# Side-chain replacements in a minibinder against bacterial prephenate dehydratase

Target, a bacterial prephenate dehydratase (possibly a single domain): MIIAVAGNKGSFSHQAALMYIAAQDVKDVGLLYVLDSEGVFQALEQDKANLGILPIYNPTGGLVEMTLQAMGKHLFTVESSFDMPVSQCLLTLPTVRQDEIRTVVSHQQALVQCQKYLNVQLSDCQLVEYSDTAKAAEDLAAGKLTSTSAVLAPKLCAQLYGLRVVAENVQDDDRNQTHFLVCTSAS

Starting design, a 93-residue minibinder: MKRKLSVKEIVDKLNELFSEFEKNPSLETFQKVVDFARENLSKIEDEEIEERLFKFLLAKFRYVSKYIRDGKLDEKAAESAKKEQDEILKLLR

The site on the target combines a helical stretch (Glu65, Leu68, Met71, Gly72, Lys73), a loop (His74, Leu75) and strands carrying Ile56, Tyr57, Leu63, Phe76 through Ser81, and His179. The binder's second helix lies mainly against the helical stretch and its third helix against the strands.

All structures and binding outcomes here come from prediction, and none has been measured experimentally. Each trial modifies the current lead, initially the starting design, and is compared with it.

## 1. R93Q

Binder Arg93, the C-terminal residue, makes no persistent contact with the target. Replacing it with glutamine is predicted to diminish binding, so the starting design stays. The variant cannot be placed reliably on the target, a result the contacts do not explain.

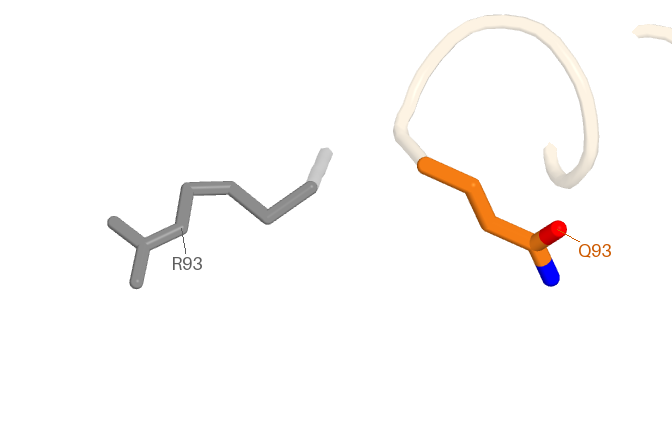
R93Q, with no target residue near enough to draw; close-ups show the old side chain in gray, the new in orange and target residues in blue. Here and below, any dashes link polar atoms that lie close in one sampled model; a bond that most other predictions lack is treated as absent in the text.

## 2. F30I + R38N

On binder helix 2, Phe30 rests against target Met71 and Phe76, while Arg38 touches target Leu68 and forms a salt bridge with Glu65. The pair is expected to hurt binding and is dropped. The binding arrangement becomes uncertain. Both new side chains are shorter and may fall short of their partners, but their effects cannot be separated.

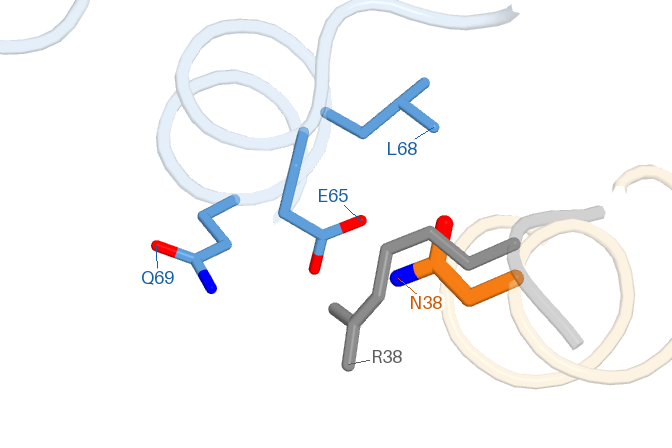
R38N near target Glu65, Leu68 and Gln69, with the variant overlaid on the earlier design's pose.

## 3. R38E

This replacement reverses the charge of binder Arg38, the salt-bridge partner of target Glu65. It comes out behind in the prediction and is not kept. No dependable complex emerges, plausibly because the new carboxylate would face another negative charge.

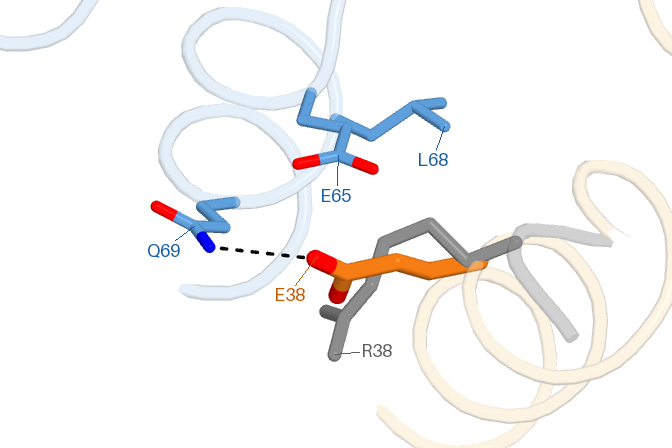
R38E beside target Glu65, Leu68 and Gln69.

## 4. R62L

Binder Arg62, on helix 3, lies against target Val78. Leucine is predicted to be harmless but no real improvement, and the current lead stands. It contacts target Val78 and Ser80, while binder Arg69 loses a hydrogen bond to target Thr184. The charge at position 62 appears dispensable.

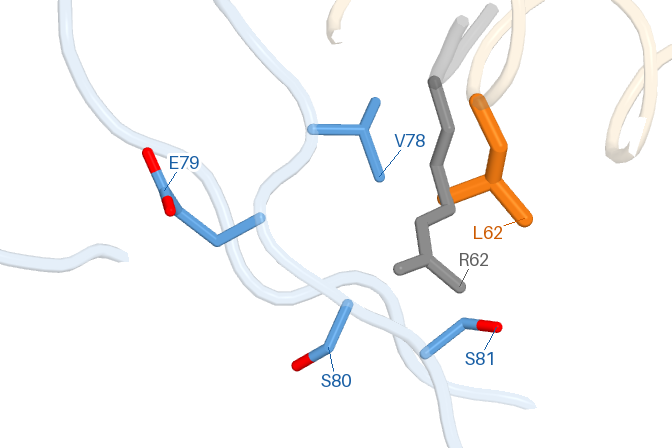
R62L alongside target Val78 through Ser81.

## 5. R69Y

Binder Arg69, further along helix 3, touches target Thr77, pairs with Glu79 and hydrogen-bonds to Thr184. Tyrosine is predicted to be harmful and is set aside. The model no longer settles on a clear pose, perhaps because a neutral ring cannot replace the salt bridge.

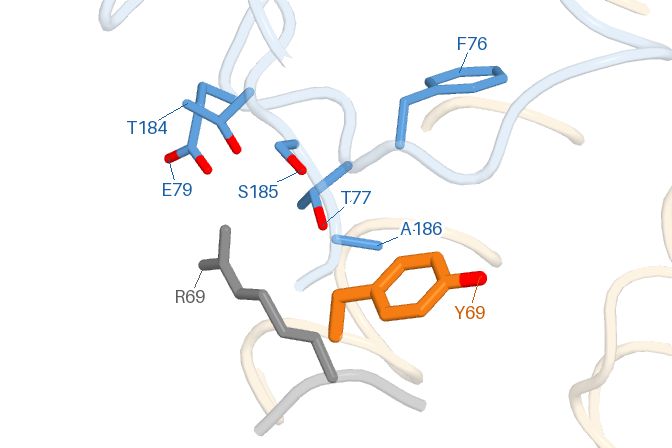
R69Y near target Thr77, Glu79 and Thr184.

## 6. L27T + Q31A

Early in binder helix 2, Leu27 contacts target Lys73 and His74, and Gln31 sits against target Gly72. Together the replacements are predicted to boost binding, and the variant becomes the current lead.

Binder Thr27 only grazes target Leu75, as Ala31 does Gly72. Elsewhere, binder Glu51 reaches target Tyr57 and binder Arg62 hydrogen-bonds to target Ser81, while binder Arg69 lets go of target Thr77 and Thr184. Smaller side chains may let the binder sit more comfortably, though neither replacement can be credited alone.

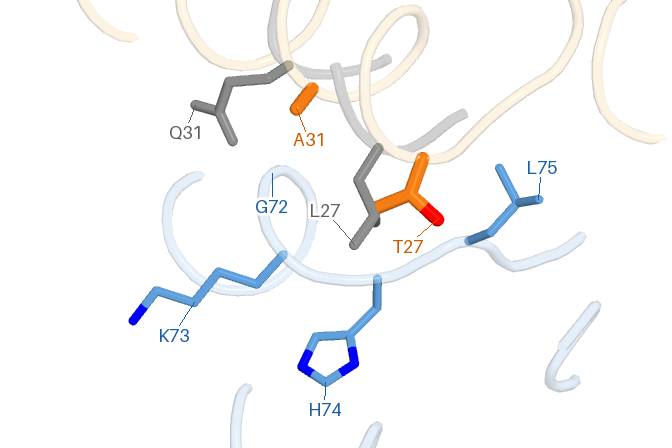
L27T + Q31A opposite target Gly72, Lys73, His74 and Leu75.

## 7. F54W

Binder Phe54, on helix 3, nestles among target Ile56, Tyr57, Leu63 and His179. Tryptophan is predicted to diminish binding sharply and is discarded. The binder loses its well-defined placement, suggesting that this largely hydrophobic pocket is a close fit for a phenyl ring and cannot take the bulkier indole.

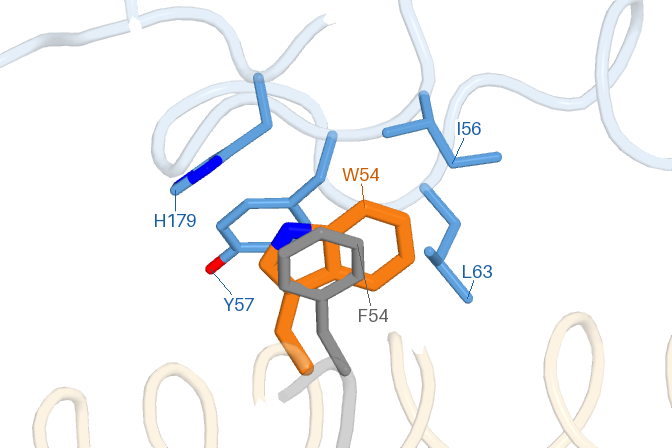
F54W among target Ile56, Tyr57, Leu63 and His179.

## 8. R38L + L58A

In the current lead, binder Arg38 pairs with target Glu65 and touches Leu68 and Gln69, while binder Leu58 leans on target His179. The variant comes out far behind in the prediction and is dropped. Its position on the target is unresolved. Losing the salt bridge, opening a gap beside target His179, or both could be responsible.

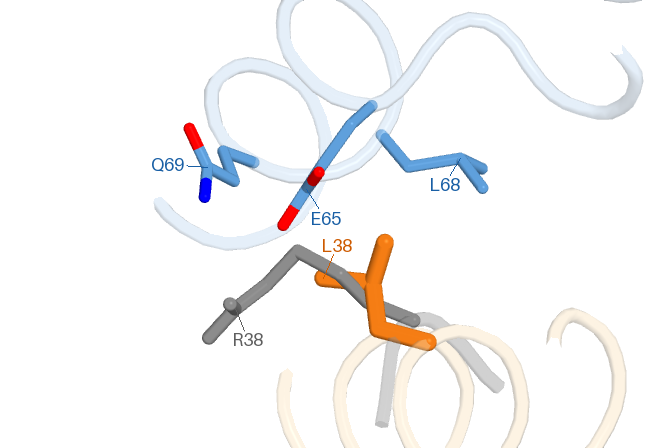
R38L facing target Glu65, Leu68 and Gln69.

## 9. R38Q + L41K

Binder Arg38, the partner of target Glu65, changes along with Leu41, which covers target Leu63 from one helical turn away. This combination is expected to hurt binding badly and is not retained. No trustworthy pose results. The pair removes an ion pair and puts a charge against a hydrophobic residue, either of which could be costly.

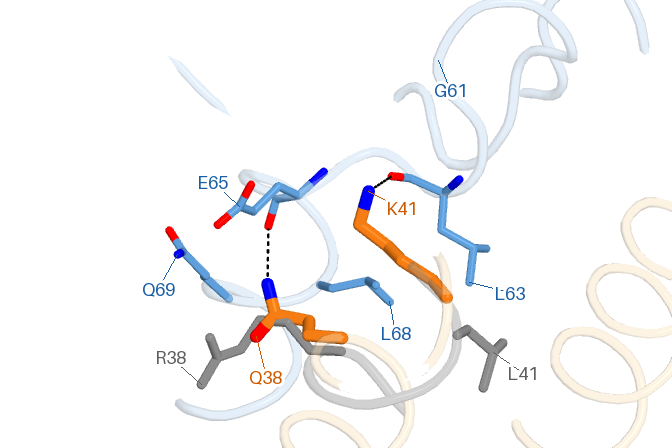
R38Q + L41K near target Leu63, Glu65 and Leu68.

## 10. F54H + F61L

Both positions hold aromatic residues on binder helix 3: Phe54 fills the pocket by target Ile56 and Tyr57, and Phe61 meets target Met71. The pair is predicted to be very harmful, leaving the current lead in place. The docking becomes unreliable. Histidine is smaller and more polar than phenylalanine, and leucine lacks its flat face, so hydrophobic fit may suffer at either position.

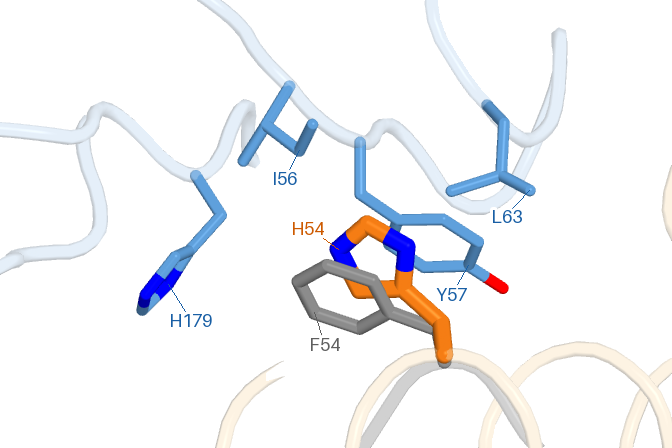
F54H among target Ile56, Tyr57, Leu63 and His179, with the variant superimposed on the earlier design's pose.

## 11. D35N + E51R

Binder Asp35, on helix 2, brushes target Gly72, and Glu51, on helix 3, rests on target Tyr57. The variant comes out behind in the prediction and is set aside. Binder Asn35 has no lasting target contact, Arg51 only skims target Tyr57, and binder Arg38 leaves target Gln69. These weakened peripheral contacts may contribute, as may the shift toward positive charge.

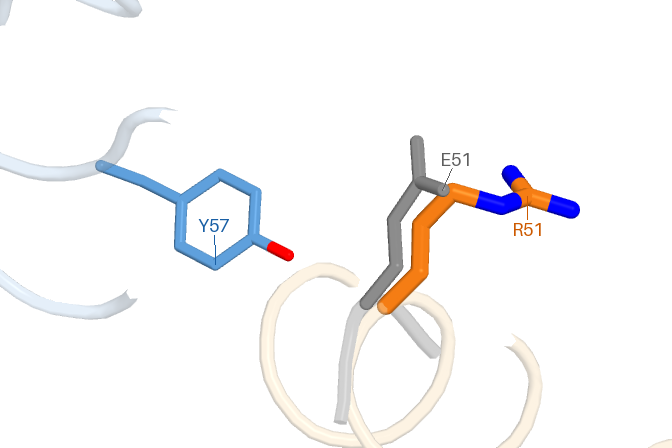
E51R next to target Tyr57.

## 12. F61S + S65G

Binder Phe61 contacts target Met71, while binder Ser65 lies against target Thr77 and Val78 and hydrogen-bonds to the Val78 backbone. The replacements are predicted to diminish binding greatly and are discarded. The complex is poorly defined. Serine gives up a broad nonpolar surface, and glycine both removes a hydroxyl and tends to loosen helices, so either could be the cause.

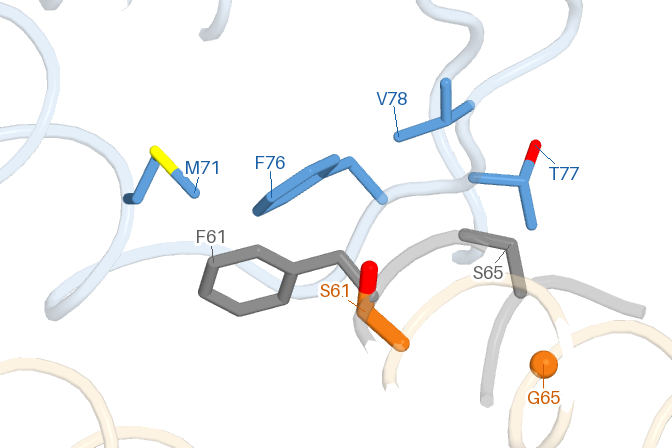
F61S + S65G near target Met71, Thr77 and Val78, with the variant overlaid on the earlier design's pose.

## 13. R62M

In the current lead, binder Arg62 hydrogen-bonds to target Ser81. Methionine is predicted to boost binding substantially, making this variant the current lead.

Binder Met62 lies across target Val78 and Ser80. Among other shifts, binder Lys66 gains a hydrogen bond to the backbone of target Glu79, and binder Phe30 trades target Leu75 for Met71. A long, flexible, nonpolar side chain may fit this strand well. Leucine reached the same residues in an earlier design without a predicted gain, so the contacts alone do not explain the difference.

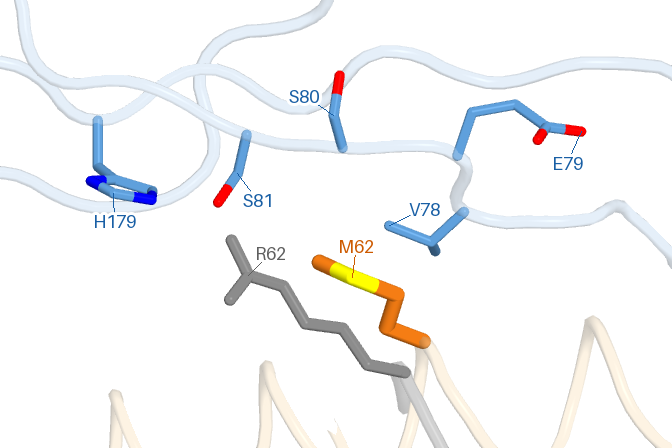
R62M by target Val78, Ser80 and Ser81.

## 14. R38Y + M62F

Binder Arg38 still pairs with target Glu65 and touches Leu68, and binder Met62 covers target Val78 and Ser80. The two aromatic replacements are expected to help binding, and both pass into the current lead.

Binder Tyr38 spans target Leu63, Glu65 and Leu68, while Phe62 covers target Val78, Ser80 and Ser81. Binder Phe61 also reaches target Ile56, and binder Ile68 meets target Thr77. Broader ring contacts may outweigh the loss of the salt bridge and of binder Lys66's hold on target Glu79, although each ring's share is unknown.

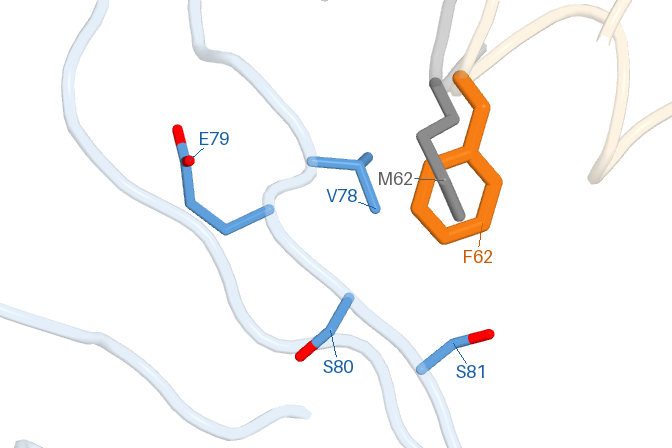
M62F along target Val78 through Ser81.

## 15. E50R + F62K

On binder helix 3, Glu50 contacts target Tyr57 and Phe62 covers the strand at target Val78, Ser80 and Ser81. The variant comes out far behind in the prediction and is not carried forward. It has no convincing bound pose. Lysine sacrifices the ring's nonpolar cover, but the charge reversal at position 50 could matter too.

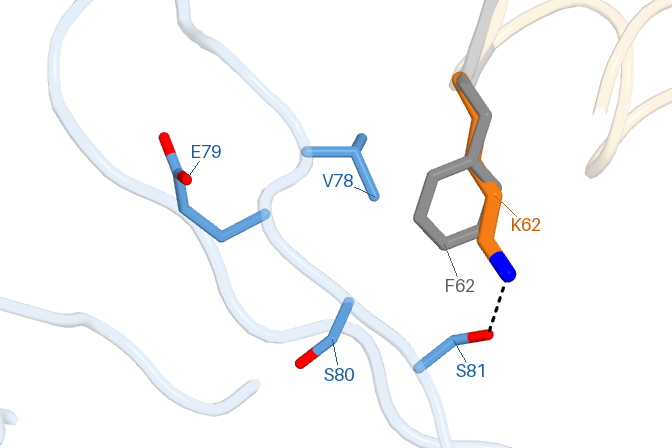
F62K near target Val78, Ser80 and Ser81.

## 16. V34A + E50Q

Binder Val34, in the middle of helix 2, fits against target Leu68 and Met71, and binder Glu50 touches target Tyr57. The pair is predicted to be harmful and is dropped.

Binder Gln50 keeps its contact with target Tyr57 and adds a hydrogen bond to it. However, Ala34 only grazes target Leu68 and Gly72, and binder Phe61 loses target Ile56. The thinner hydrophobic contact may cost more than the hydrogen bond returns.

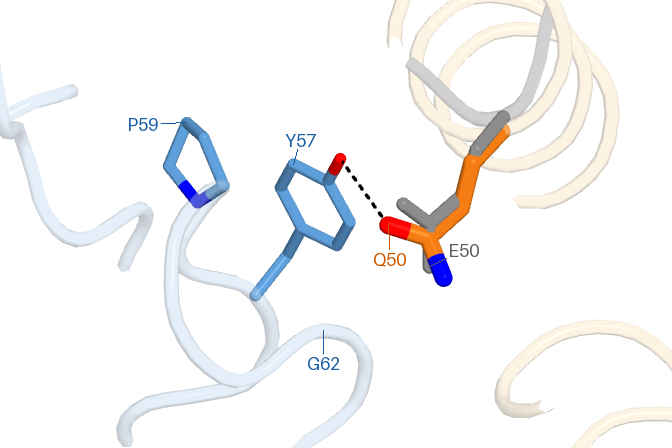
E50Q beside target Tyr57, Pro59 and Gly62.

## 17. A31P + F62M

Binder Ala31 sits against target Gly72, and binder Phe62 spans target Val78, Ser80 and Ser81. The combination is expected to hurt binding, so the current lead is kept.

Binder Pro31 still meets target Gly72, but Met62 reaches only target Val78. Binder Leu58 gains target Ser81, while binder Ile68 loses target Thr77. Reduced coverage of the strand, strain from a proline within helix 2, or both may account for the result.

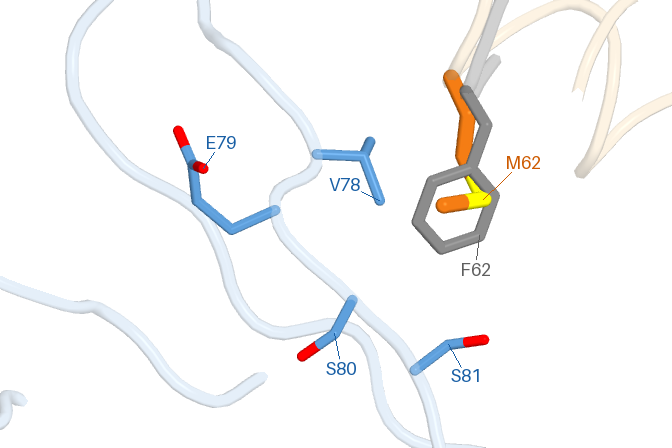
F62M opposite target Val78 through Ser81.

## The final design and what the target favors

The best design comes from trial 14 and carries L27T + Q31A + R38Y + R62F relative to the start. It comes out far ahead of the starting design in the prediction, with a confidently modelled interface.

Final sequence: MKRKLSVKEIVDKLNELFSEFEKNPSTETFAKVVDFAYENLSKIEDEEIEERLFKFLLAKFFYVSKYIRDGKLDEKAAESAKKEQDEILKLLR

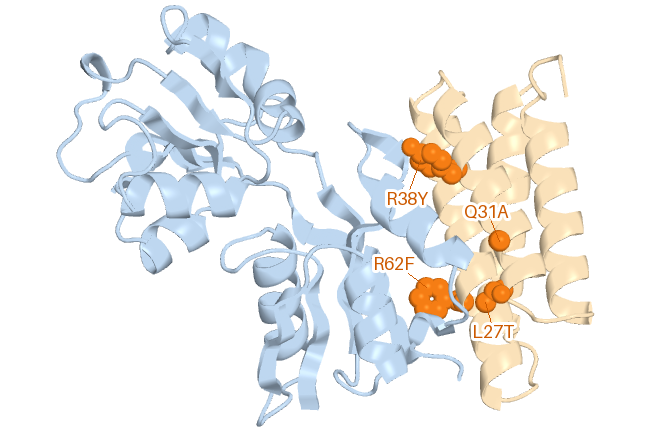
The final complex, with the target in pale blue, the binder in pale orange and side chains that differ from the start as orange spheres.

The predictions favor a largely hydrophobic interface carried by two helices. On binder helix 3, they favor phenylalanine at 54 for the pocket formed by target Ile56, Tyr57, Leu63 and His179, and methionine or phenylalanine at 62 over the target's Val78 strand. Binder Arg69 is worth keeping opposite target Glu79. Binder Leu58, Phe61 and the hydrogen-bonding Ser65 also appear useful, although they were changed only in pairs.

On binder helix 2, the predictions favor small residues at 27 and 31, taken together, opposite target Gly72 through Leu75. Evidence from paired replacements also supports nonpolar Phe30, Val34 and Leu41 against target Met71, Leu68 and Leu63. Binder position 38 seems to need a long or broad side chain, either arginine to pair with target Glu65 or tyrosine, tested alongside Phe62, to cover it and the nearby leucines.

The predictions disfavor an acid facing target Glu65, tryptophan at binder position 54 and tyrosine at 69. Less directly, they argue against shrinking the central hydrophobic residues, placing lysine at 41 or 62, and putting proline inside helix 2.